Interviewer: The target is a PepSY domain-containing protein from Corynebacterium, and the sequence may be just one domain of it. The binder is a minibinder of 75 residues.
Target sequence: MTQSAPADNASGSDSTAATTTSQSDGTGSSDTAGSTGGTDSTGSSVDAAGALEAALDAKPGSYAVEVDEEDGRAWEITLVADGKGVEVTVDNATGEVTGEQSTDLDAEQREAPSVTAAEAVDAALAEKPGTLDSLDLDQDNGTIVWDATVIDGTREWDIVIDASSGDILRANQDD
Starting binder sequence: SALREYYIQKYKRVIRRTERYIAFLKELPKYRRRAEEIERVYREAVRNLDTYEGRVRLPLAYPAIKRLRILALAQ

This is the structural model for those sequences.
């Protein structure tokens, strides 16, 4: 058997396929099949950046080390406040903090990274547009990284970001 | 055992997500049977994380339940 570390989801998938900026001209914007935007993104949904802001505002002086989308219902944000782990729940519909509880921290989470969680969310979504599913501060072979999962429809992207430089180290599509 | 506890801590995020995805999918009648089948594999893997066999089975359960969750959320 070849796998003894199943939580490391790095696979060889191309990260350069989705450029969004300078090339908007070849695709019709208003004539796609059916409606152009009709996704069920009601105005009541809070995105990862909004949930992070709410959690950080609730715990001044903290920093975030995990973001986890809870199946369309909530965000769970793990913060470090006064050297202690706190898991904050943010309601997906209202953006309100609805709970918090103590949690244990991994060793790599005990120092604030140079690249913040909010910056890592932005970097992941810039690399692969979609919805952030999870973000974790983690260790990859001695390097402190942000490990992000972005979902776009039924596609899943796993993106690894250097937590010091902000460089995209890997971006793999998970089938 | 201390070895099992080590691997539970090492895989804690995978474990937490796997359990959450199973619970979510068991609430959906379309996915309930498959989620329960994956749950049995998952629980055996976690029970035996101090063995090579258990550590091999966890990477089978997690991607399977994660894929089902992505499909369910897309509908």
């Amino acid at each position: 058997m070849t796998q003894s570390a199943p939580a490391d989801n790095a696979s060889g998938s191309d990260s350069t396929a989705a450029t969004t900026t300078s090339q908007s001209d070849g695709t019709g914007s208003s004539d796609t099949a059916g409606s152009t935007g009709g996704t069920d993104s009601t105005g009541s949904s809070v995105d990862a950046a909004g949930a992070l802001e709410a959690a950080l505002d609730a715990k001044p002086g903290s920093y975030a080390v995990e973001v986890d989308e809870e199946d369309g219902r909530a965000w769970e944000i793990t913060l470090v406040a006064d050297g202690k782990g706190v898991e904050v729940t943010v309601d997906n519909a209202t953006g309100e903090v609805t709970g918090e509880q103590s949690t244990d921290l991994d060793a790599e989470q005990r120092e604030a990274p140079s690249v913040t969680a909010a910056e890592a969310v932005d970097a992941a979504l810039a690399e692969k547009p979609g919805t952030l599913d999870s973000l974790d501060l983690d260790q990859d072979n001695g390097t402190i990284v942000w490990d992000a999962t972005v979902i776009d429809g039924t596609r899943e992207w796993d993106i690894v970001i250097d937590a010091s430089s902000g460089d995209i180290l890997r971006a793999n599509q998970d089938d | 055992s201390a070895l099992r506890e080590y691997y539970i801590q090492k895989y804690k995020r995978v474990i937490r997500r796997t359990e959450r995805y199973i619970a979510f999918l068991k609430e959906l009648p379309k996915y309930r049977r498959r989620a329960e089948e994956i749950e049995r594999v998952y629980r055996e893997a976690v029970r035996n994380l101090d063995t090579y066999e258990g550590r091999v089975r966890l990477p089978l359960a997690y991607p399977a339940i994660k894929r089902l969750r992505i499909l369910a959320l897309a509908q």
What does the site look like?

Designer: It is strikingly acidic. On the target's strands sit Glu66, Asp68, Glu69, Glu70, Asp133, Asp136, Asp138, Glu156 and Asp158, with Asp71 and Asp106 in nearby loops. A smaller, less charged patch is formed by Ile151 and Thr154. The starting binder answers with helices 1 and 3. Helix 1 brings Lys12, Arg13, Arg16, Arg17 and Arg20, all forming salt bridges with target acids, plus Phe24 against Asp71. Helix 3 brings Lys66, Arg67 and Arg69, along with Ile70, Leu71 and Leu73. Structures and outcomes alike, whether gain, loss or no change, are computed estimates, not measurements. Each trial is compared with the parent sequence, meaning the best design so far, and only a trial that beats it replaces it.

Interviewer: Trial 1 is P59L, in the binder's helix 3. What happens when that proline becomes leucine?

Designer: P59L comes out ahead in the prediction, so Leu59 joins the parent sequence. The contacts don't explain why. Neither Pro59 nor Leu59 holds a steady contact with the target, though the modelled arrangement shifts somewhat. One possible reason is that leucine generally suits a helix better than proline does.

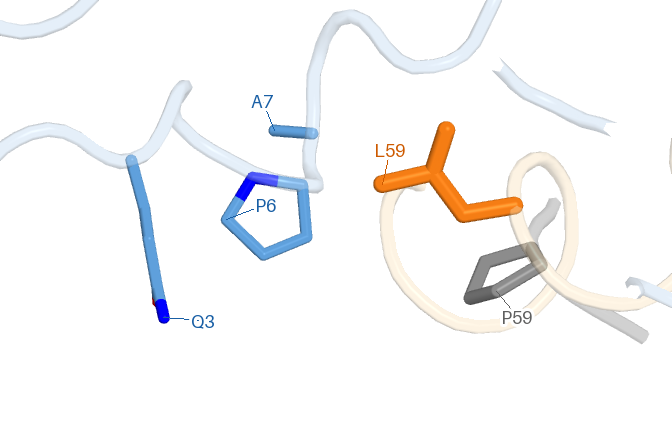
Close-up of P59L, with the old side chain in gray, the new one in orange and the target's Gln3, Pro6 and Ala7 in blue. These views use one predicted model apiece and draw its polar contacts as dashes; the text counts only contacts that most of the models share.

Interviewer: Trial 2 is K66L, further along helix 3. It exchanges a charged side chain for a greasy one of roughly similar length. How does it fare?

Designer: Predicted affinity is far lower with K66L, and the parent sequence stays. Lys66 packs against the target's Glu156 and forms a salt bridge with it. With Leu66, the prediction no longer settles on a believable way of binding, so there are no new contacts to read. The likely reason is charge: leucine cannot pair with an acid.

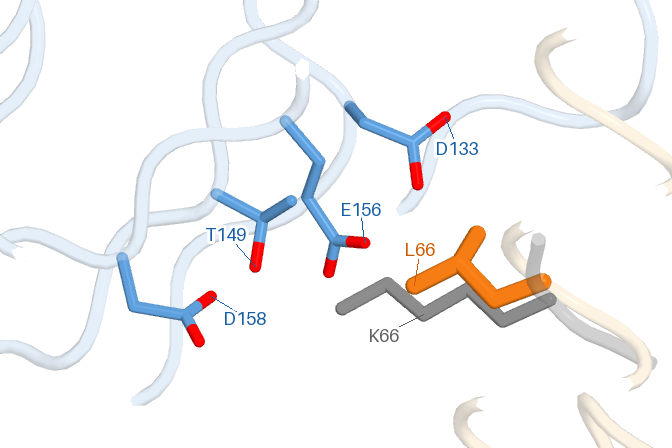
Close-up of K66L, with the target's Asp133, Thr149, Glu156 and Asp158.

Interviewer: Trial 3 combines F24L + Y62H + R69Y + I70R. One swap is in helix 1 and the others are in helix 3. What does the set do?

Designer: The modelled interface deteriorates badly, and none of the set is kept. In the parent sequence, Phe24 packs on Asp71, while Tyr62 has no steady contact. Arg69 forms salt bridges with Glu69, Asp71 and Asp133, hydrogen-bonds to the backbone of Glu69 and packs on Asp71. Ile70 rests on Ile151, Thr154 and Glu156. The new set yields no dependable arrangement. Losing the positive charge at 69 may well contribute, but the swaps came together, so the blame cannot be divided.

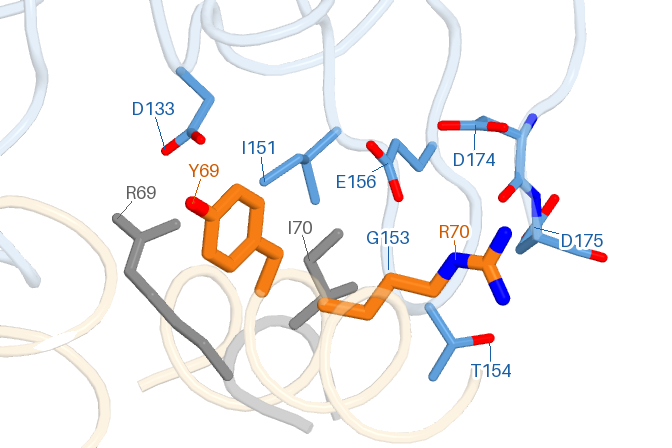
Close-up of I70R and R69Y laid onto the parent's pose, with the target's Asp133, Ile151, Gly153, Thr154, Glu156, Asp174 and Asp175.

Interviewer: Trial 4 is R17K + Y62H + A64V + I70R. Arginine to lysine keeps the charge at 17, while position 70 gains one. Where does that land?

Designer: This set is predicted to diminish binding severely, so the parent sequence is unchanged. Arg17, in helix 1, forms salt bridges with Asp68 and Asp136. Tyr62 and Ala64 have no steady contact, and Ile70 packs on Ile151, Thr154 and Glu156. No trustworthy placement emerges for the variant. Putting a charged side chain where an apolar one meets Ile151 is a plausible problem, but this trial does not isolate it.

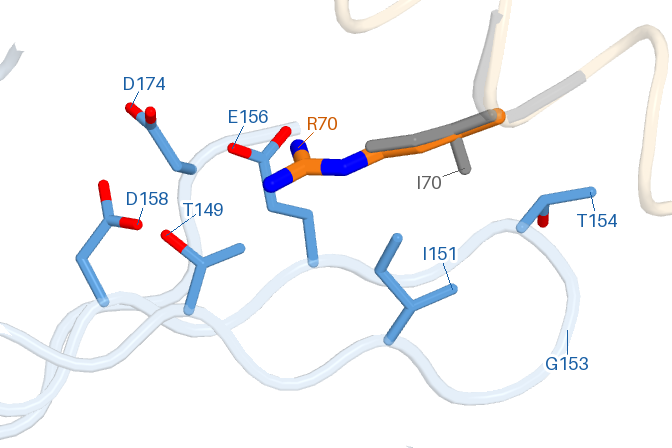
Close-up of I70R laid onto the parent's pose, with the target's Thr149, Ile151, Gly153, Thr154, Glu156, Asp158 and Asp174.

Interviewer: Trial 5 tests position 69 alone: R69Q. Glutamine is still polar. Is that enough?

Designer: Not in the prediction, where R69Q comes out far behind. Arg69 lies among the target's Glu69, Asp71 and Asp133, bridging to each of them and hydrogen-bonding to the backbone of Glu69. With Gln69 the model finds no convincing binding mode. Glutamine can hydrogen-bond but carries no charge, which probably matters beside so many acids. Arg69 stays.

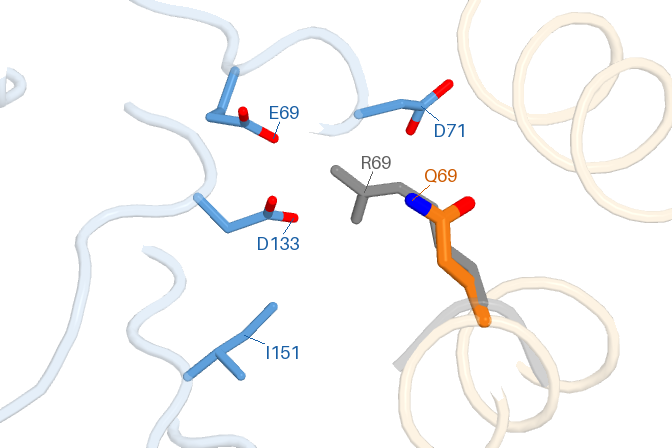
Close-up of R69Q laid onto the parent's pose, with the target's Glu69, Asp71, Asp133 and Ile151.

Interviewer: Trial 6 is R17K + R69K + I70K + L71E. It holds the positive charge at 17 and 69, adds one at 70 and puts a negative one at 71. What is the result?

Designer: Predicted affinity is much lower, and nothing carries forward. Before the change, Arg17 bridges to Asp68 and Asp136, Arg69 to Glu69, Asp71 and Asp133. Ile70 packs on Ile151, Thr154 and Glu156, and Leu71 on Thr154. Afterwards the binding arrangement is too uncertain to interpret. A glutamate facing an acidic target could be repelled, but that is only one candidate among the swaps.

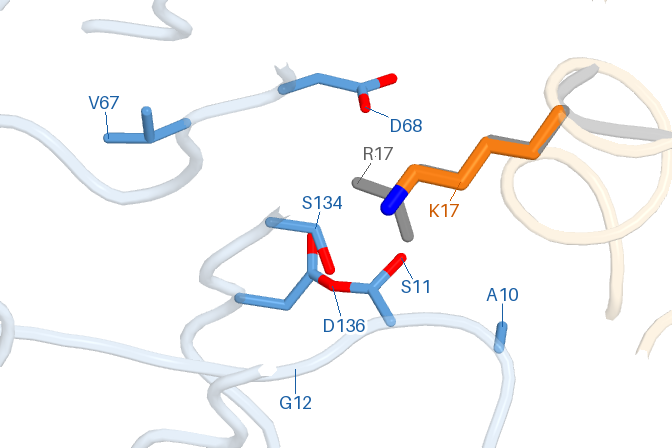
Close-up of R17K laid onto the parent's pose, with the target's Ala10, Ser11, Gly12, Val67, Asp68, Ser134 and Asp136.

Interviewer: Trial 7 isolates R69K. Does keeping the charge rescue position 69?

Designer: Only partly: R69K comes out behind in the prediction, though not by the wide margin of R69Q. Lys69 keeps the salt bridges with Glu69, Asp71 and Asp133 and still packs on Asp71. What goes is the hydrogen bond to the backbone of Glu69. Elsewhere, Arg13 loses its salt bridge with Asp138, and Arg20 its salt bridge with Asp71. The inference is that charge does much of the work here, while arginine's larger, hydrogen-bonding head group adds something lysine lacks. The parent sequence keeps Arg69.

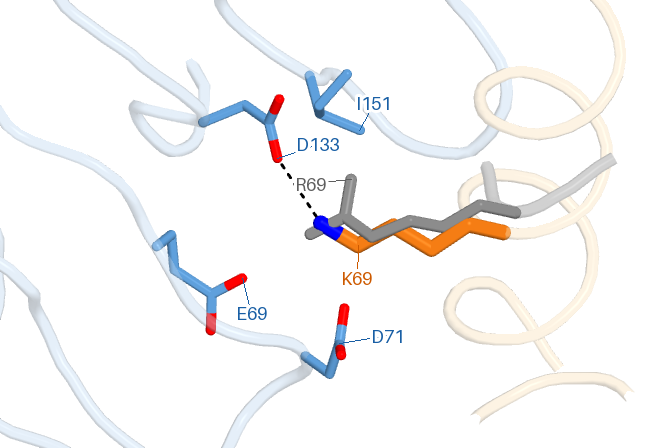
Close-up of R69K, with the target's Glu69, Asp71, Asp133 and Ile151.

Interviewer: Trial 8 is R43E + L59E + P63R + L71I. Position 43 is in helix 2 and the others are in helix 3. It also replaces the Leu59 adopted earlier. What changes?

Designer: The modelled interface improves, and all four swaps enter the parent sequence, which now carries Glu43, Glu59, Arg63 and Ile71. The contacts offer no explanation. Positions 43, 59 and 63 have no steady target contact before or after. Leu71 packs on Thr154, and Ile71 does not, so the one direct change is a loss. The benefit may come from the binder's own folding or stability, but no single swap can claim it.

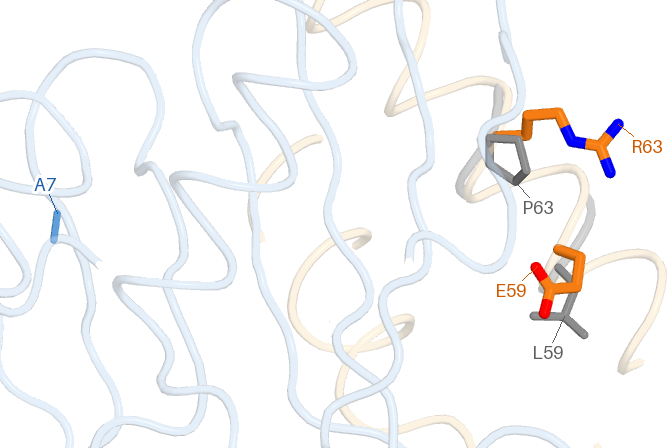
Close-up of L59E and P63R, with the target's Ala7.

Interviewer: Trial 9 returns to position 69 with R69N, a shorter, uncharged side chain. How does the prediction respond?

Designer: R69N is predicted to diminish binding by a large margin. Asn69 keeps only a marginal contact with Asp71, in place of Arg69's salt bridges and its hydrogen bond to the backbone of Glu69. The whole arrangement shifts. Arg13 gains a salt bridge with Asp68 and Arg17 one with Asp133, but Lys12 loses Asp106, and Arg13 loses both Asp106 and Asp138. Asparagine is probably too short, and without charge, to replace arginine. The parent sequence holds.

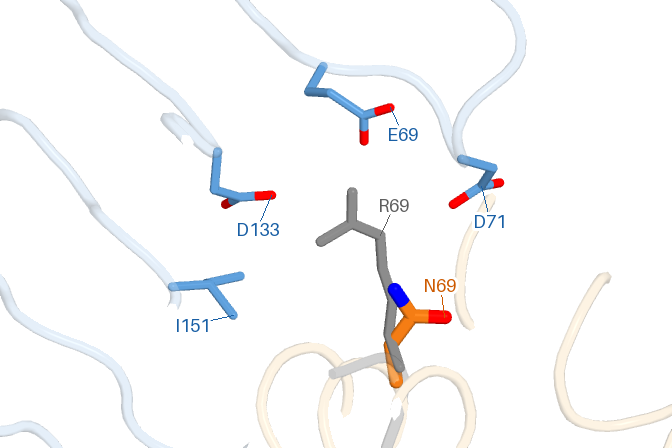
Close-up of R69N, with the target's Glu69, Asp71, Asp133 and Ile151.

Interviewer: Trial 10 is I70M, which trades one apolar side chain for another. Does the less charged patch accept it?

Designer: Predicted affinity is lower, though not drastically, so Ile70 stays. Met70 packs on the same target residues as Ile70 does: Ile151, Thr154 and Glu156. Nearby, Lys66 gains a salt bridge with Asp174, while Arg67 no longer packs on Asp175. These contacts explain little of the loss. Methionine's greater flexibility may make it a poorer fit than isoleucine.

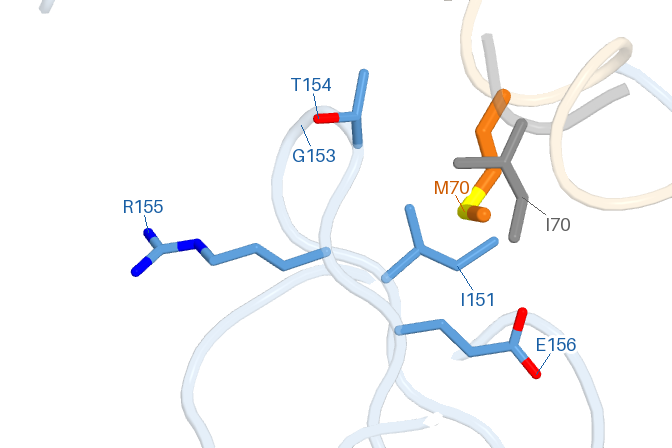
Close-up of I70M, with the target's Ile151, Gly153, Thr154, Arg155 and Glu156.

Interviewer: Trial 11 is L60R, near the start of helix 3. Does another positive charge help against such an acidic target?

Designer: It makes essentially no difference to predicted binding, and the parent sequence remains. Neither Leu60 nor Arg60 has a steady contact with the target. The arrangement shifts, and Lys66 loses its packing on Glu156, yet the overall estimate barely moves. A likely reading is that a charge does little when it is not placed beside an acid.

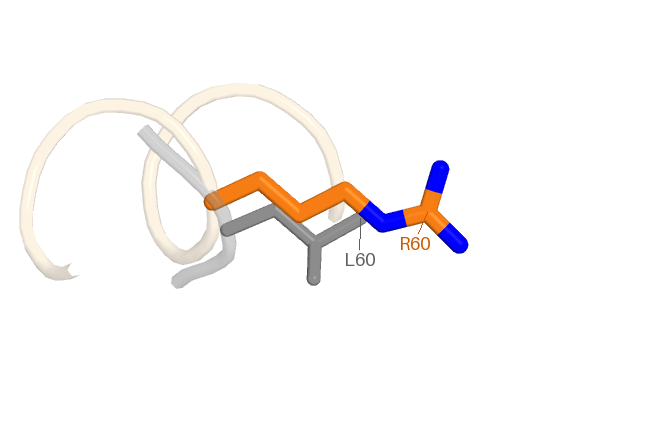
Close-up of L60R, with no target residue near enough to be drawn.

Interviewer: Trial 12 is V14I, in helix 1, which adds a little bulk. Any effect?

Designer: The prediction is practically level with the parent sequence, so Val14 stays. Position 14 has no steady target contact with either side chain. The swap is also mild, from one apolar, branched residue to a slightly larger one, which fits the flat result.

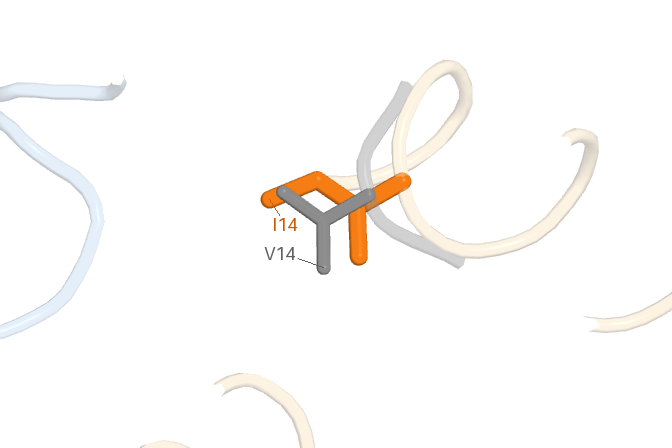
Close-up of V14I, with no target residue near enough to be drawn.

Interviewer: Trial 13 is R20Y + F24G + R67K + I70V, with two swaps in helix 1 and two in helix 3. What becomes of the interface?

Designer: It deteriorates sharply in the model, and the parent sequence is retained. Arg20 forms salt bridges with Asp68 and Asp71, hydrogen-bonds to the backbone of Glu69 and packs on Glu70. Phe24 packs on Asp71. Arg67 hydrogen-bonds to the backbone of Thr154 and packs on Thr154 and Asp175, while Ile70 covers Ile151, Thr154 and Glu156. The variant gives no reliable picture of binding. Losing the charge at 20 is a reasonable suspect, but this trial cannot separate it from the rest.

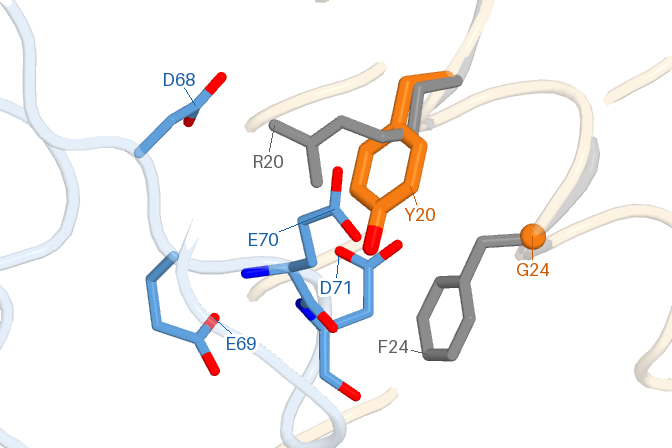
Close-up of R20Y and F24G laid onto the parent's pose, with the target's Asp68, Glu69, Glu70 and Asp71.

Interviewer: Trial 14 is F24R alone. Phe24 sits against an aspartate, so what does an arginine do there?

Designer: F24R comes out behind in the prediction, despite forming a salt bridge with Asp71. Arg24 also lies close to the target's Arg73, which has the same charge. Meanwhile Arg20 loses both its salt bridge with Asp71 and its hydrogen bond to the backbone of Glu69, and Arg69 no longer packs on Asp71. The new charge seems to disturb neighbors that already serve this corner. Phe24 stays in the parent sequence.

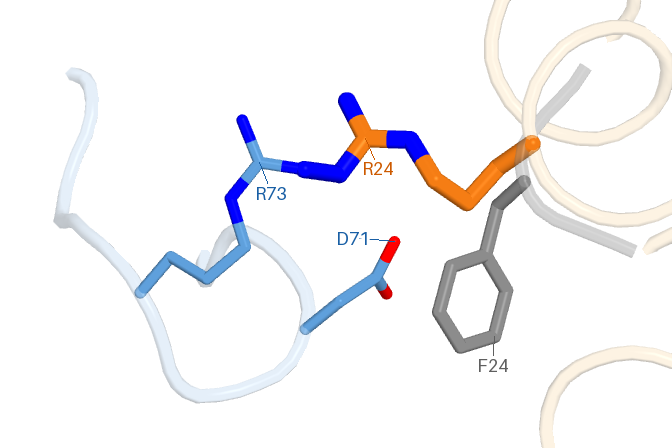
Close-up of F24R, with the target's Asp71 and Arg73.

Interviewer: Trial 15 is L68Y, in helix 3, bringing in a larger aromatic ring. Does it reach anything?

Designer: No, and predicted affinity is about the same. Leu68 has no steady contact with the target, and neither does Tyr68, so the added ring has nothing evident to gain at the interface. The parent sequence goes on unchanged.

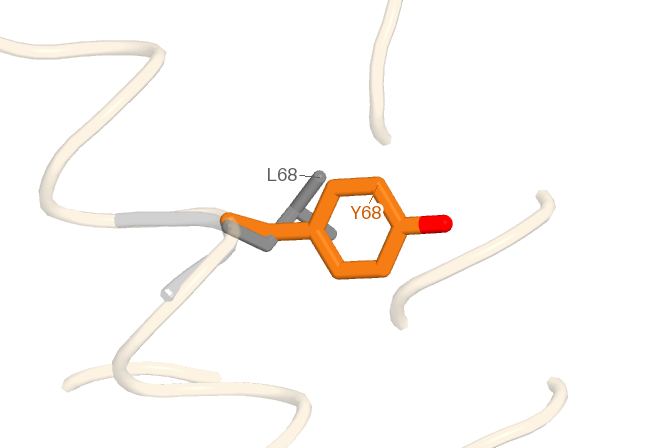
Close-up of L68Y, with no target residue near enough to be drawn.

Interviewer: Trial 16 is R16M + F24P + K66Q + L73Y. It removes charge from both contacting helices and puts a proline in helix 1. How does it score against the parent?

Designer: It is predicted to weaken binding greatly, so none of it is adopted. Arg16 forms a salt bridge with Glu66, and Lys66 bridges to Glu156 and Asp158 while packing on Glu156. Phe24 and Leu73 both pack on Asp71. After the swaps, the model cannot place the binder with any assurance. Lost charge and a helix-disrupting proline are both plausible causes, but they arrive together.

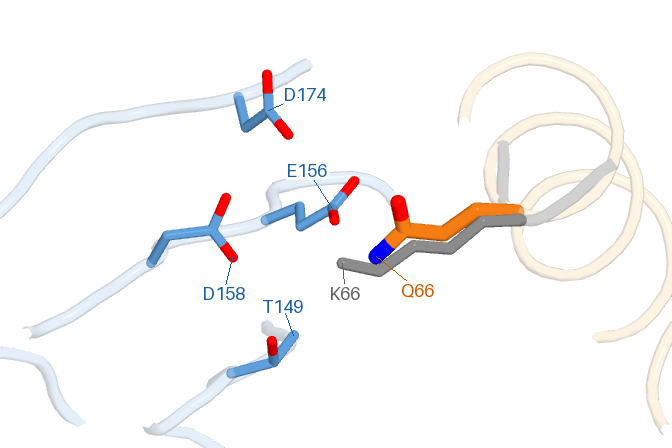
Close-up of K66Q laid onto the parent's pose, with the target's Thr149, Glu156, Asp158 and Asp174.

Interviewer: Trial 17 is R69L, placing a purely apolar side chain at 69. What does the prediction say?

Designer: R69L leaves the modelled interface far worse. The salt bridges from Arg69 to Glu69, Asp71 and Asp133, and its hydrogen bond to the backbone of Glu69, have no counterpart in a leucine. No firm binding arrangement appears. Burying an apolar side chain among acids, with no charge to balance them, is the probable trouble. Arg69 is kept.

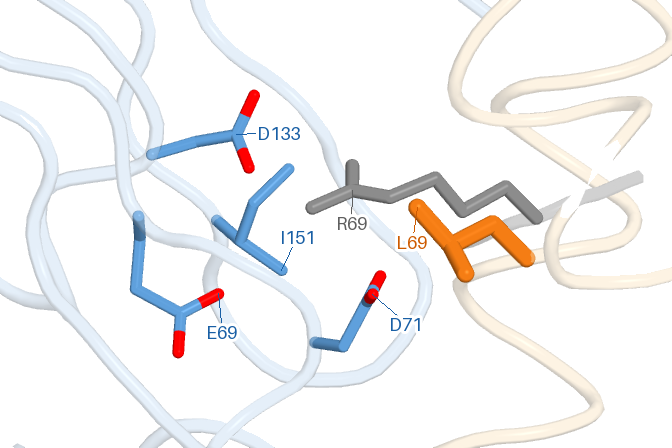
Close-up of R69L, with the target's Glu69, Asp71, Asp133 and Ile151.

Interviewer: Trial 18 is R20M, a long but uncharged replacement in helix 1. Does length alone suffice?

Designer: It does not: predicted affinity is far lower. Met20 still packs on Glu70, but the salt bridges with Asp68 and Asp71 and the hydrogen bond to the backbone of Glu69 are gone. Leu73 also loses its packing on Asp71. The inference is that Arg20 matters mainly for its charge and hydrogen bonding, not its bulk. The parent sequence keeps it.

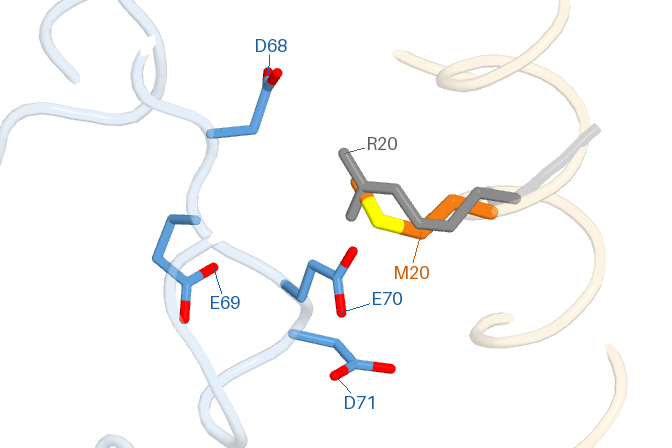
Close-up of R20M, with the target's Asp68, Glu69, Glu70 and Asp71.

Interviewer: Which design stands as the overall best, and how does it compare with the start?

Designer: It is the one from trial 8, carrying R43E + P59E + P63R + L71I relative to the starting sequence. Its predicted affinity is far higher than the start's, and its modelled interface is confident, though whether it really binds is unknown.
Final binder sequence: SALREYYIQKYKRVIRRTERYIAFLKELPKYRRRAEEIERVYEEAVRNLDTYEGRVRLELAYRAIKRLRIIALAQ

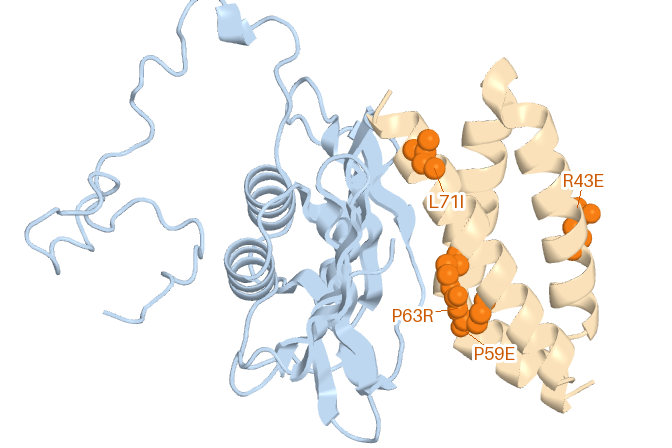
The whole final complex, with the target in pale blue, the binder in pale orange and the side chains that differ from the start as orange spheres.

Interviewer: What, then, does this target want from a binder?

Designer: The predictions favor positive charge set precisely against its acids. Position 69 is the clearest case: arginine is best, lysine is a lesser substitute, and glutamine, asparagine and leucine each fare far worse alone. Arg20 also looks essential, judging by R20M. Position 66 wants a positive side chain, since K66L fails badly by itself; glutamine was tried there only within a set.

Position 70 favors isoleucine against Ile151 and Thr154. Methionine is somewhat worse, while arginine, lysine and valine appear only in losing combinations. Phe24 is preferred over arginine beside Asp71, so not every spot near an acid wants a charge. Arg13, Arg16 and Arg17 hold salt bridges worth preserving, but no trial tests them singly.

Away from the contacts, positions 14, 60 and 68 tolerate the swaps tried. Changes at 43, 59, 63 and 71 accompany the predicted gains, with only P59L tested alone, and the contacts do not say why they help. What to avoid is stripping charge from Arg20, Lys66 or Arg69, or adding a charge where it crowds residues already at work.